# Mutating a minibinder against signal peptidase I

The target is signal peptidase I from a Bacillota bacterium, possibly a single domain of it: MTFIARAFTVDGPSMLPTLHSGEKLLIDKVTYRFRPPQRGEVIVFRYPANPTEHFIKRVIGIPGDTIAIQDGVVYINGQKLEEDYLMEKARGSMAPVKVPPNAVFVLGDNRNNSHDSRSRLVGFVPYRLIEGRAVWRYWPLQALQVLELPPVFAQIK

The starting minibinder: MIEILSKKERKENKKLFKKYTKEFKKISKKIRELKKKPDENKEEKFAFIEDVFEKKVTDEDDEKI

Predicted structure:
């Protein structure tokens, strides 16, 4: 295979401030053939309730993780995730859930305006629905950028 | 996917993953370089993006996400 990426256009606010509506991305279609998604990666996946639609969200939990939210603060396996990439204080709570095999738990970076794994309609995202990981923003040219993994995820055991 | 891979197949998979990882790192390195001078290299950015699309991007439709 010589082609490694697919283009998508952001439409909506769920990944603010990381991604803005109208921005164009290249998605790595290859890496997840060789390794599973990792915490902190931004992924494009088919919406489980209507797989003709694609969503883009950040991986928070991987198989075996227990994810809880208390007053907007995410805990992974009981460890507080200090998210410095959010633009406002997150709200809401979620009782602990365990990520099943071959699936991930995802959240939008626009934490208070995102349809993601906190909703029963999205839930855990199976690997088979994942298109790939977002790696490059290529348009507009002024916003050309590599989407870097937030360092906070390296601390999660 | 729990396919039992031969020793040869596992070695080939490692080579492919290393090859693709190198390709992603090369493109990422260039994007970081181009980002440092946003207004001075507009034509270079556009030419690079066109080259990536020609060589590395699939024909699949650009969909909204």
């Amino acid at each position: 295979m010589t082609f490694i990426a697919r283009a998508f256009t952001v439409d909506g606010p769920s990944m603010l401030p990381t991604l803005h509506s109208g921005e164009k991305l290249l998605i790595d279609k290859v890496t997840y053939r060789f390794r599973p998604p990792q915490r902190g990666e931004v992924i494009v996946f088919r919406y489980p309730a209507n797989p003709t639609e694609h969503f883009i969200k950040r991986v928070i939990g991987i198989p075996g993780d227990t994810i809880a939210i208390q007053d907007g603060v995410v805990y992974i396996n009981g460890q507080k995730l200090e998210e410095d990439y959010l633009m406002e204080k997150a709200r809401g709570s979620m009782a602990p859930v365990k990520v099943p095999p071959n699936a991930v738990f995802v959240l939008g970076d626009n934490r208070n305006n995102s349809h993601d794994s906190r909703s029963r309609l999205v839930g855990f995202v199976p690997y088979r629905l994942i298109e790939g990981r977002a790696v490059w923003r290529y348009w507009p040219l002024q916003a050309l950028q590599v989407l870097e993994l937030p360092p906070v995820f390296a601390q999660i055991k | 996917m729990i396919e039992i891979l031969s020793k040869k197949e596992r070695k080939e998979n490692k080579k492919l993953f290393k090859k693709y990882t190198k390709e992603f790192k090369k493109i990422s390195k260039k994007i970081r370089e181009l980002k440092k001078k946003p207004d001075e290299n507009k034509e270079e950015k556009f030419a690079f993006i066109e080259d990536v699309f020609e060589k590395k991007v699939t024909d699949e439709d650009d969909e909204k996400i």

All structures and outcomes here are computed rather than measured, with each mutation judged by how a structure prediction model scores the interface.

## Trial 1: K55→R + D61→E

Binder K55, in helix 2, grazes target T2 and F3, while D61, in the tail beyond it, hydrogen-bonds through its backbone to target R6. The variant is inferior by the score, so the starting design remains the incumbent. Both replacements keep their charge and contacts, leaving the decline unexplained.

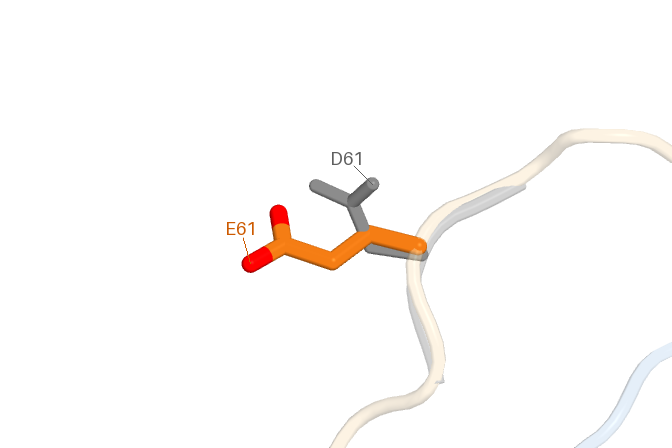
Binder D61→E, old side chain gray and new orange; target residues, blue in close-ups, are too distant to appear here. The close-ups each come from a single predicted structure, whose polar contacts are dashed; the discussion ignores those that don't recur across predictions.

## Trial 2: N13→V + F24→L

In binder helix 1, N13 rests on target F34, and F24 lies against target I4, D28, V30 and W136. By the score this pair is far inferior, and it is discarded. The binder can no longer be placed reliably. Leucine may be too small to replace the ring, though valine, a poor helix former, could contribute.

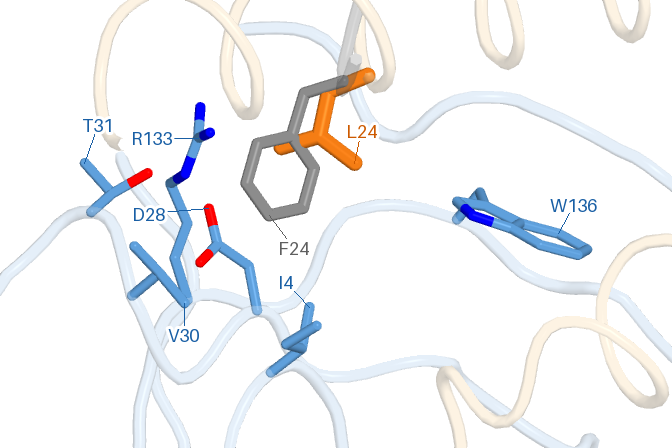
Binder F24→L with target I4, D28, V30 and W136.

## Trial 3: N13→S + F24→H

The same binder positions, facing target F34 and the patch around W136, receive polar side chains. The result is far inferior to the incumbent. The binder shifts, S13 only brushes target F34, and H24 retains just target W136. Position 24 plausibly needs a larger, more hydrophobic ring, although neither trial isolates it.

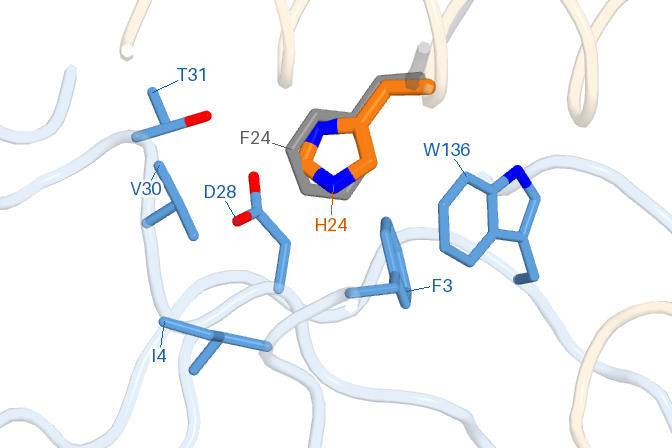
Binder F24→H with target I4, D28, V30 and W136.

## Trial 4: F17→I + E63→D

Binder F17, in helix 1, contacts target F34 and R35. In the tail, E63 forms a salt bridge with target R6, touches F8, and hydrogen-bonds to H54 and the T9 backbone. The variant scores as far inferior and is dropped. I17 loses target R35, and the shorter D63 loses the bond to target H54, but these modest changes do not clearly explain so large a fall.

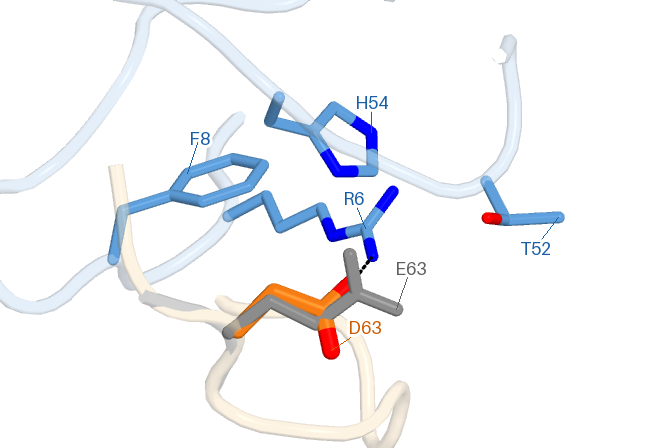
Binder E63→D with target R6, F8, T52 and H54.

## Trial 5: E54→M + D62→M

Binder E54, in helix 2, skims target F3. Tail residue D62 lies against target A7 and F8, hydrogen-bonds to T9 and pairs with the charge of K24. The incumbent stays, as the variant is inferior by the score. In a shifted pose, M54 meets target W139, while M62 merely grazes target A7. Methionine cannot reproduce aspartate's polar bonds, which probably help position the tail.

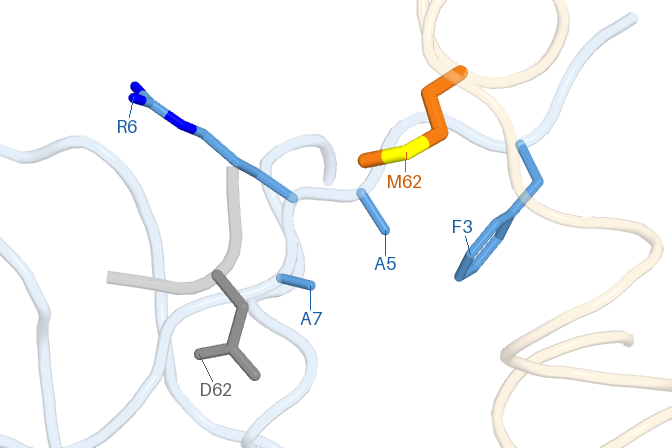
Binder D62→M, the old binder overlaid on the new pose, with target F3, A5, R6 and A7.

## Trial 6: N13→K + K56→Y

Binder N13 touches target F34. K56, ending helix 2, rests on target I4 and makes backbone hydrogen bonds with I4 and A5. This pair is superior by the score and becomes the incumbent. Both new residues keep the old contacts, and binder F17 gains target T31. The contacts explain little, though lysine's greater helix propensity may help at position 13.

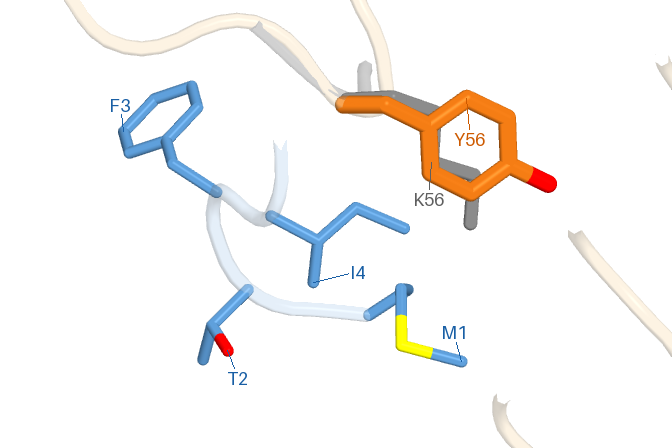
Binder K56→Y with target M1, T2, F3 and I4.

## Trial 7: I31→R + F53→Y

Binder I31, in helix 1, nestles among target W136, L144, Q145 and V146; F53, in helix 2, covers target A7, L26 and Y138. The score rates the variant far inferior, and it is rejected. No dependable pose emerges. Placing arginine's charge in a largely hydrophobic patch is a likely cause, but the tyrosine may also cost something.

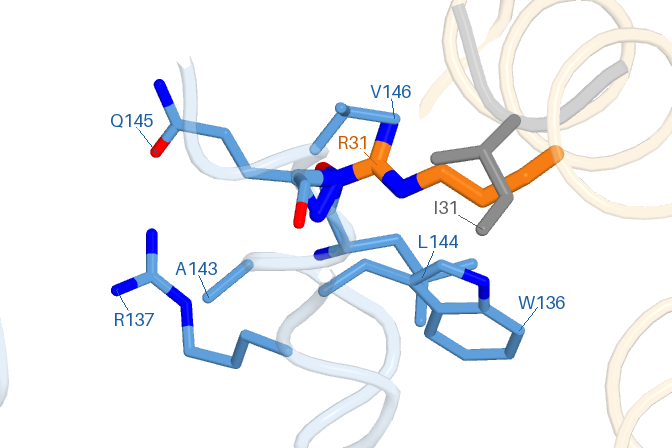
Binder I31→R with target W136, L144, Q145 and V146.

## Trial 8: I49→L + F53→Y

Binder I49 and F53, a turn apart in helix 2, share target Y138, with F53 also reaching target A7 and L26. The pair proves inferior to the incumbent. L49 adds target L144, while Y53 loses target L26. Two declines now involve Y53, suggesting that its hydroxyl suits this nonpolar surface poorly.

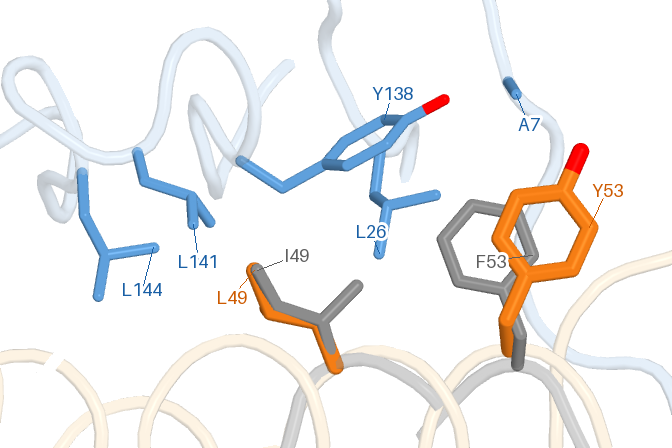
Binder I49→L + F53→Y with target A7, L26, Y138 and L144.

## Trial 9: K42→T + K64→E

Binder K42, in helix 2, touches target L141, and tail residue K64 lies beside target D11. The score is essentially unchanged, so the incumbent holds. T42 nearly loses its contact, and E64 brings a negative charge close to target D11. Neither lysine appears essential.

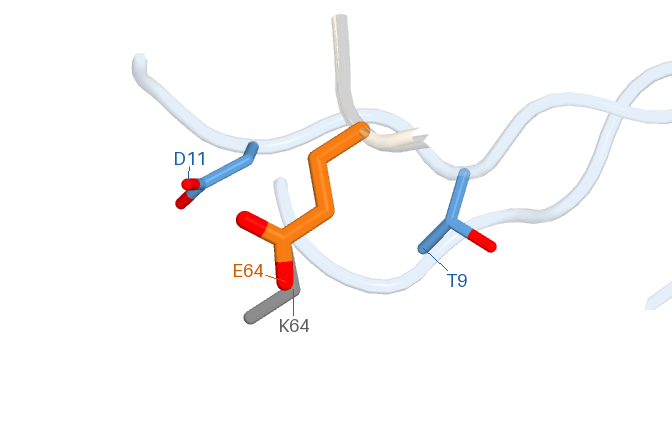
Binder K64→E with target T9 and D11.

## Trial 10: K13→F + I65→W

Binder K13 contacts target F34. The terminal I65 fits among target F8, V44, H54 and I56, pairing its backbone with T9 and D11. Inferior by the score, this variant is set aside. F13 keeps target F34; W65 reaches target R6, I27 and E131 but gives up I56 and both backbone pairings. Tryptophan's bulk probably displaces the tail's end.

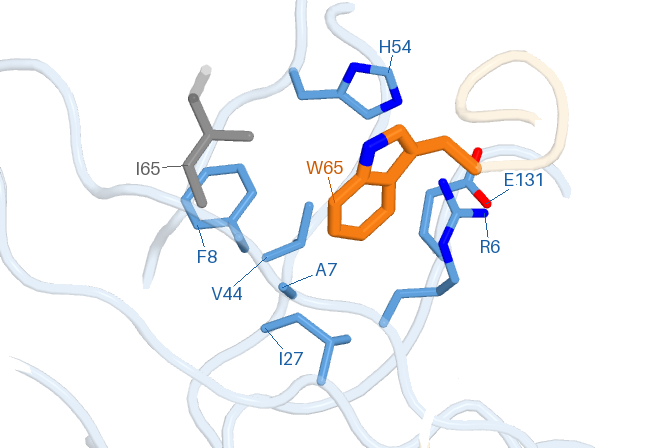
Binder I65→W, the old binder overlaid on the new pose, with target R6, F8, I27, V44, H54 and E131.

## Trial 11: F17→E + F24→Y

Binder F17 touches target T31, F34 and R35, while F24 meets target I4, D28, V30 and W136. The variant scores about level with the incumbent and is not adopted. E17 keeps only target F34, and Y24 settles against target V135 and W136. Compared with leucine and histidine, tyrosine may be tolerated because it preserves a large aromatic face.

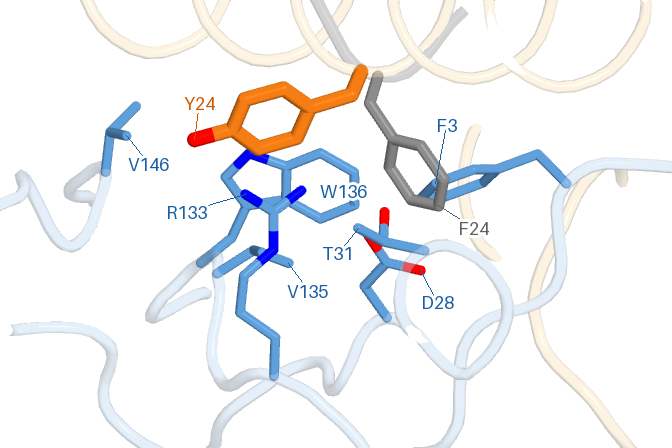
Binder F24→Y with target F3, D28, V135 and W136.

## Trial 12: Y20→H + K35→S

In binder helix 1, Y20 lies against target I4, V30 and F34, and K35 lightly touches target L144 and Q145. The score finds this pair superior, making it the incumbent. H20 hydrogen-bonds to target D28, T31 and the T2 backbone while contacting F3 and V30; S35 only brushes target L144. Binder F24 and Y56 gain target F3, though Y56 loses target I4. Histidine's compact ring, able to donate and accept hydrogen bonds, offers a plausible explanation, but its effect is not separated from serine's.

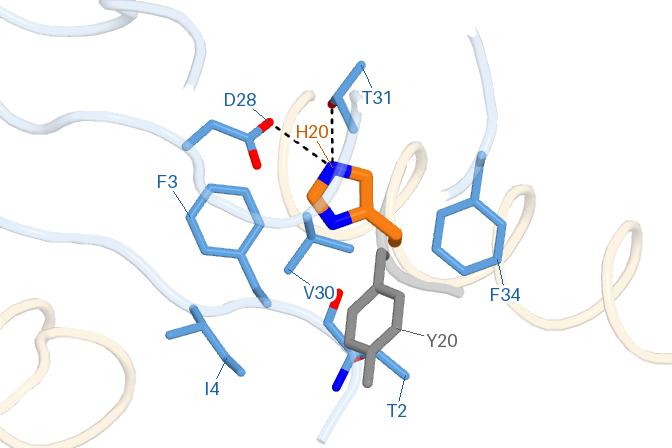
Binder Y20→H with target T2, F3, D28, V30 and T31.

## Trial 13: I27→M + V57→I

Binder I27, in helix 1, leans on target W136, and V57, starting the tail, on target A5 and L26. The outcome is far inferior by the score, and neither mutation is kept. M27 adds target F3 and I57 adds target R6, but binder T58 loses its backbone bond to target A5. The altered packing may pry the tail out of alignment.

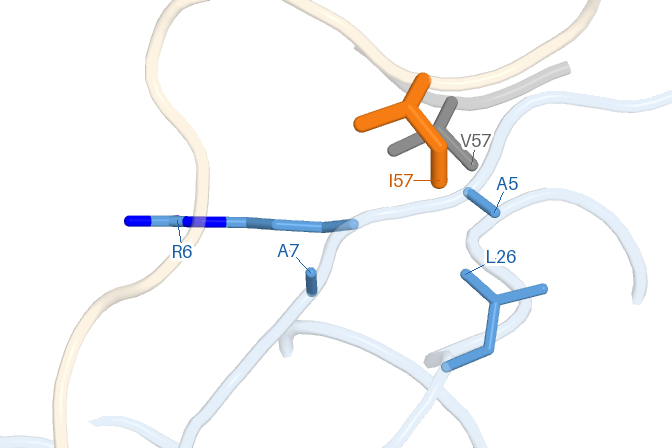
Binder V57→I with target A5, R6, A7 and L26.

## Trial 14: I49→L + Y56→F

Binder I49 contacts target Y138 and L144; Y56 touches target F3 and pairs with the A5 backbone. The score hardly moves, leaving the incumbent in place. L49 keeps only target Y138, while F56 preserves both interactions. The hydroxyl at 56 looks dispensable, and tolerance of L49 points further toward Y53 as the liability in trial 8.

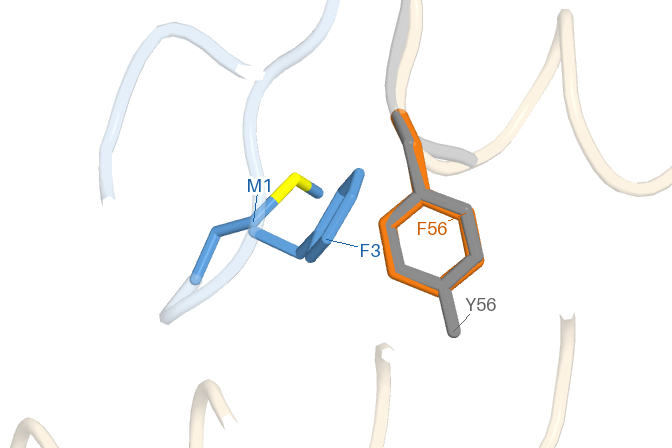
Binder Y56→F with target M1 and F3.

## Trial 15: P38→Y + K45→L

Binder P38, between the helices, grazes target L141 and Q142, and K45, in helix 2, lies along target L141 and L144. This combination scores as inferior and is dropped. Y38 makes fuller contact, but L45 loses target L141 and binder L34 loses target L144. Removing proline may loosen the turn that positions the helices.

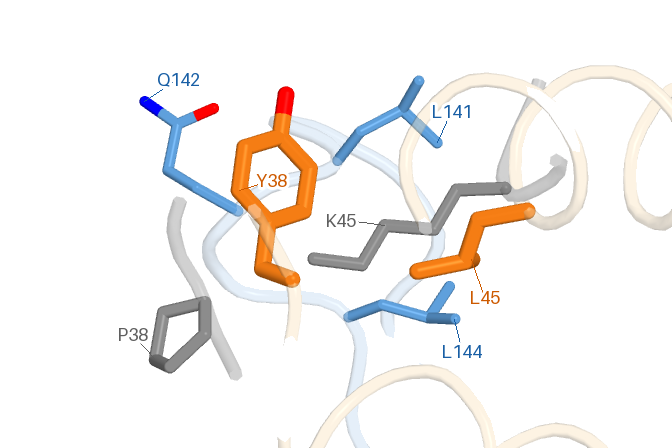
Binder P38→Y + K45→L with target L141, Q142 and L144.

## Trial 16: Y56→R + E63→I

Binder Y56 engages target F3 and A5, while E63 engages target R6, F8, T9 and H54. By the score, the variant is inferior to the incumbent. R56 keeps its contacts; I63 retains backbone pairing but loses the salt bridge to target R6 and the hydrogen bond to H54. Either a nonpolar residue at 63 or the missing ring at 56 could be responsible.

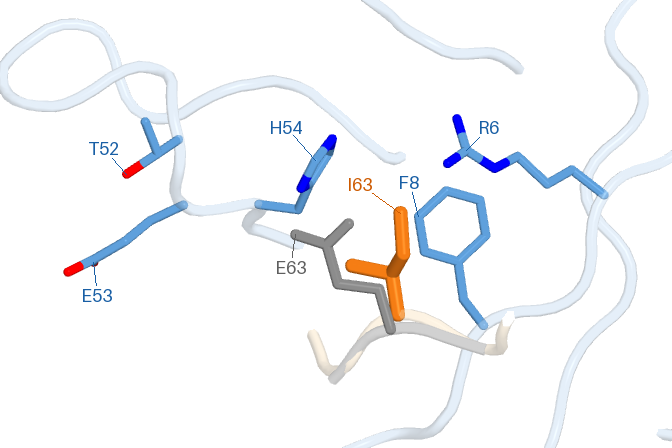
Binder E63→I with target R6, F8 and H54.

## Trial 17: D61→Q + E63→R

Binder D61 now only skims target R6 and A7, whereas E63 forms a salt bridge with that arginine. The scores are comparable, and the incumbent is retained. Q61 grazes target A7. R63 lies against target R6 despite their like charges, keeping F8 and the T9 backbone bond. Binder D59 forms a new salt bridge to target R6, which may compensate, so position 63 apparently need not be acidic.

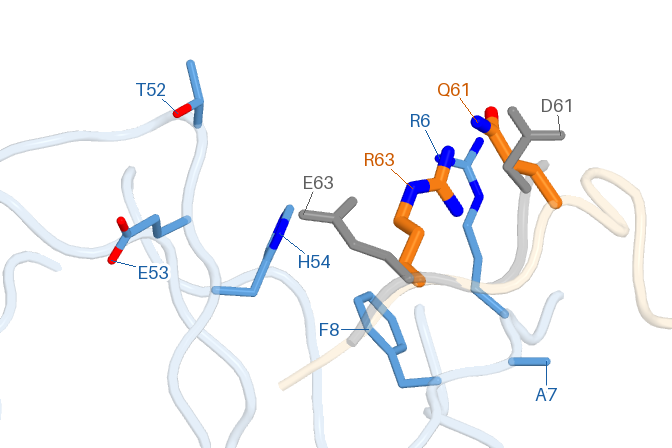
Binder D61→Q + E63→R with target R6, A7, F8 and H54.

## Trial 18: K19→E + E60→K

Binder K19, in helix 1, touches target T2. Tail residue E60 forms salt bridges with target R6 and K29, close to the acidic E131. The result is a near tie, so the incumbent stands. E19 keeps target T2, while K60 finds no consistent partner. Binder D59 again picks up target R6, possibly cushioning the loss.

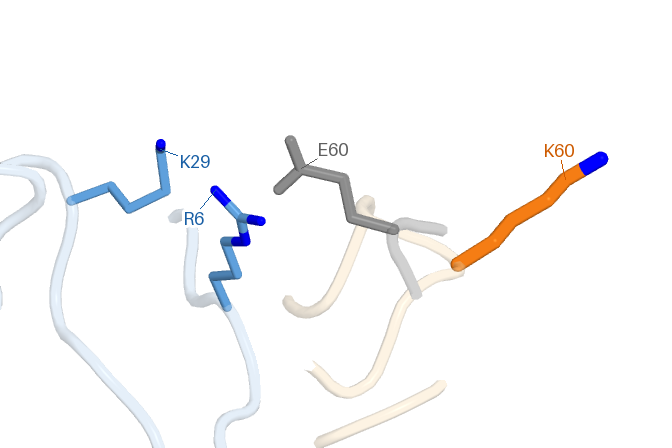
Binder E60→K with target R6 and K29.

## The resulting design

The best design carries N13→K + K56→Y from trial 6 and Y20→H + K35→S from trial 12. It is far superior to the start by the score, and its interface is predicted with confidence.

Its sequence: MIEILSKKERKEKKKLFKKHTKEFKKISKKIRELSKKPDENKEEKFAFIEDVFEKYVTDEDDEKI

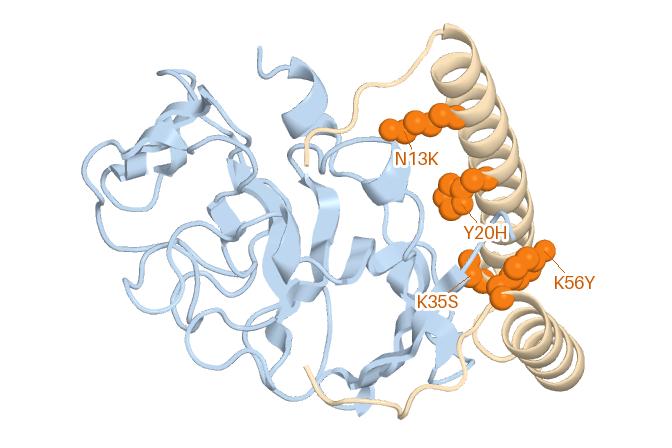
The final complex, with the target pale blue, the binder pale orange and side chains that differ from the start as orange spheres.

## What this target wants from a binder

Because mutations come in pairs, preferences at single positions remain inferences. In binder helix 1, the predictions favor a large aromatic at 24 and hydrophobic residues at 27 and 31 around target W136, with histidine at 20 bonding to target D28 and T31. In helix 2, they favor isoleucine or leucine at 49, phenylalanine at 53 against target L26 and Y138, and tyrosine or phenylalanine at 56 beside target F3.

In the binder's tail, they favor preserving backbone pairing with target A5, T9 and D11, with valine at 57, isoleucine at 65, and aspartate at 62 facing target T9 and K24. An acidic partner for target R6 seems useful, though its position can vary.

Variants fare poorly when they shrink binder residue 24, charge 31, add a hydroxyl at 53, make 62 nonpolar, or enlarge 57 or 65. Extra packing that costs the tail its backbone bonds is not predicted to improve binding.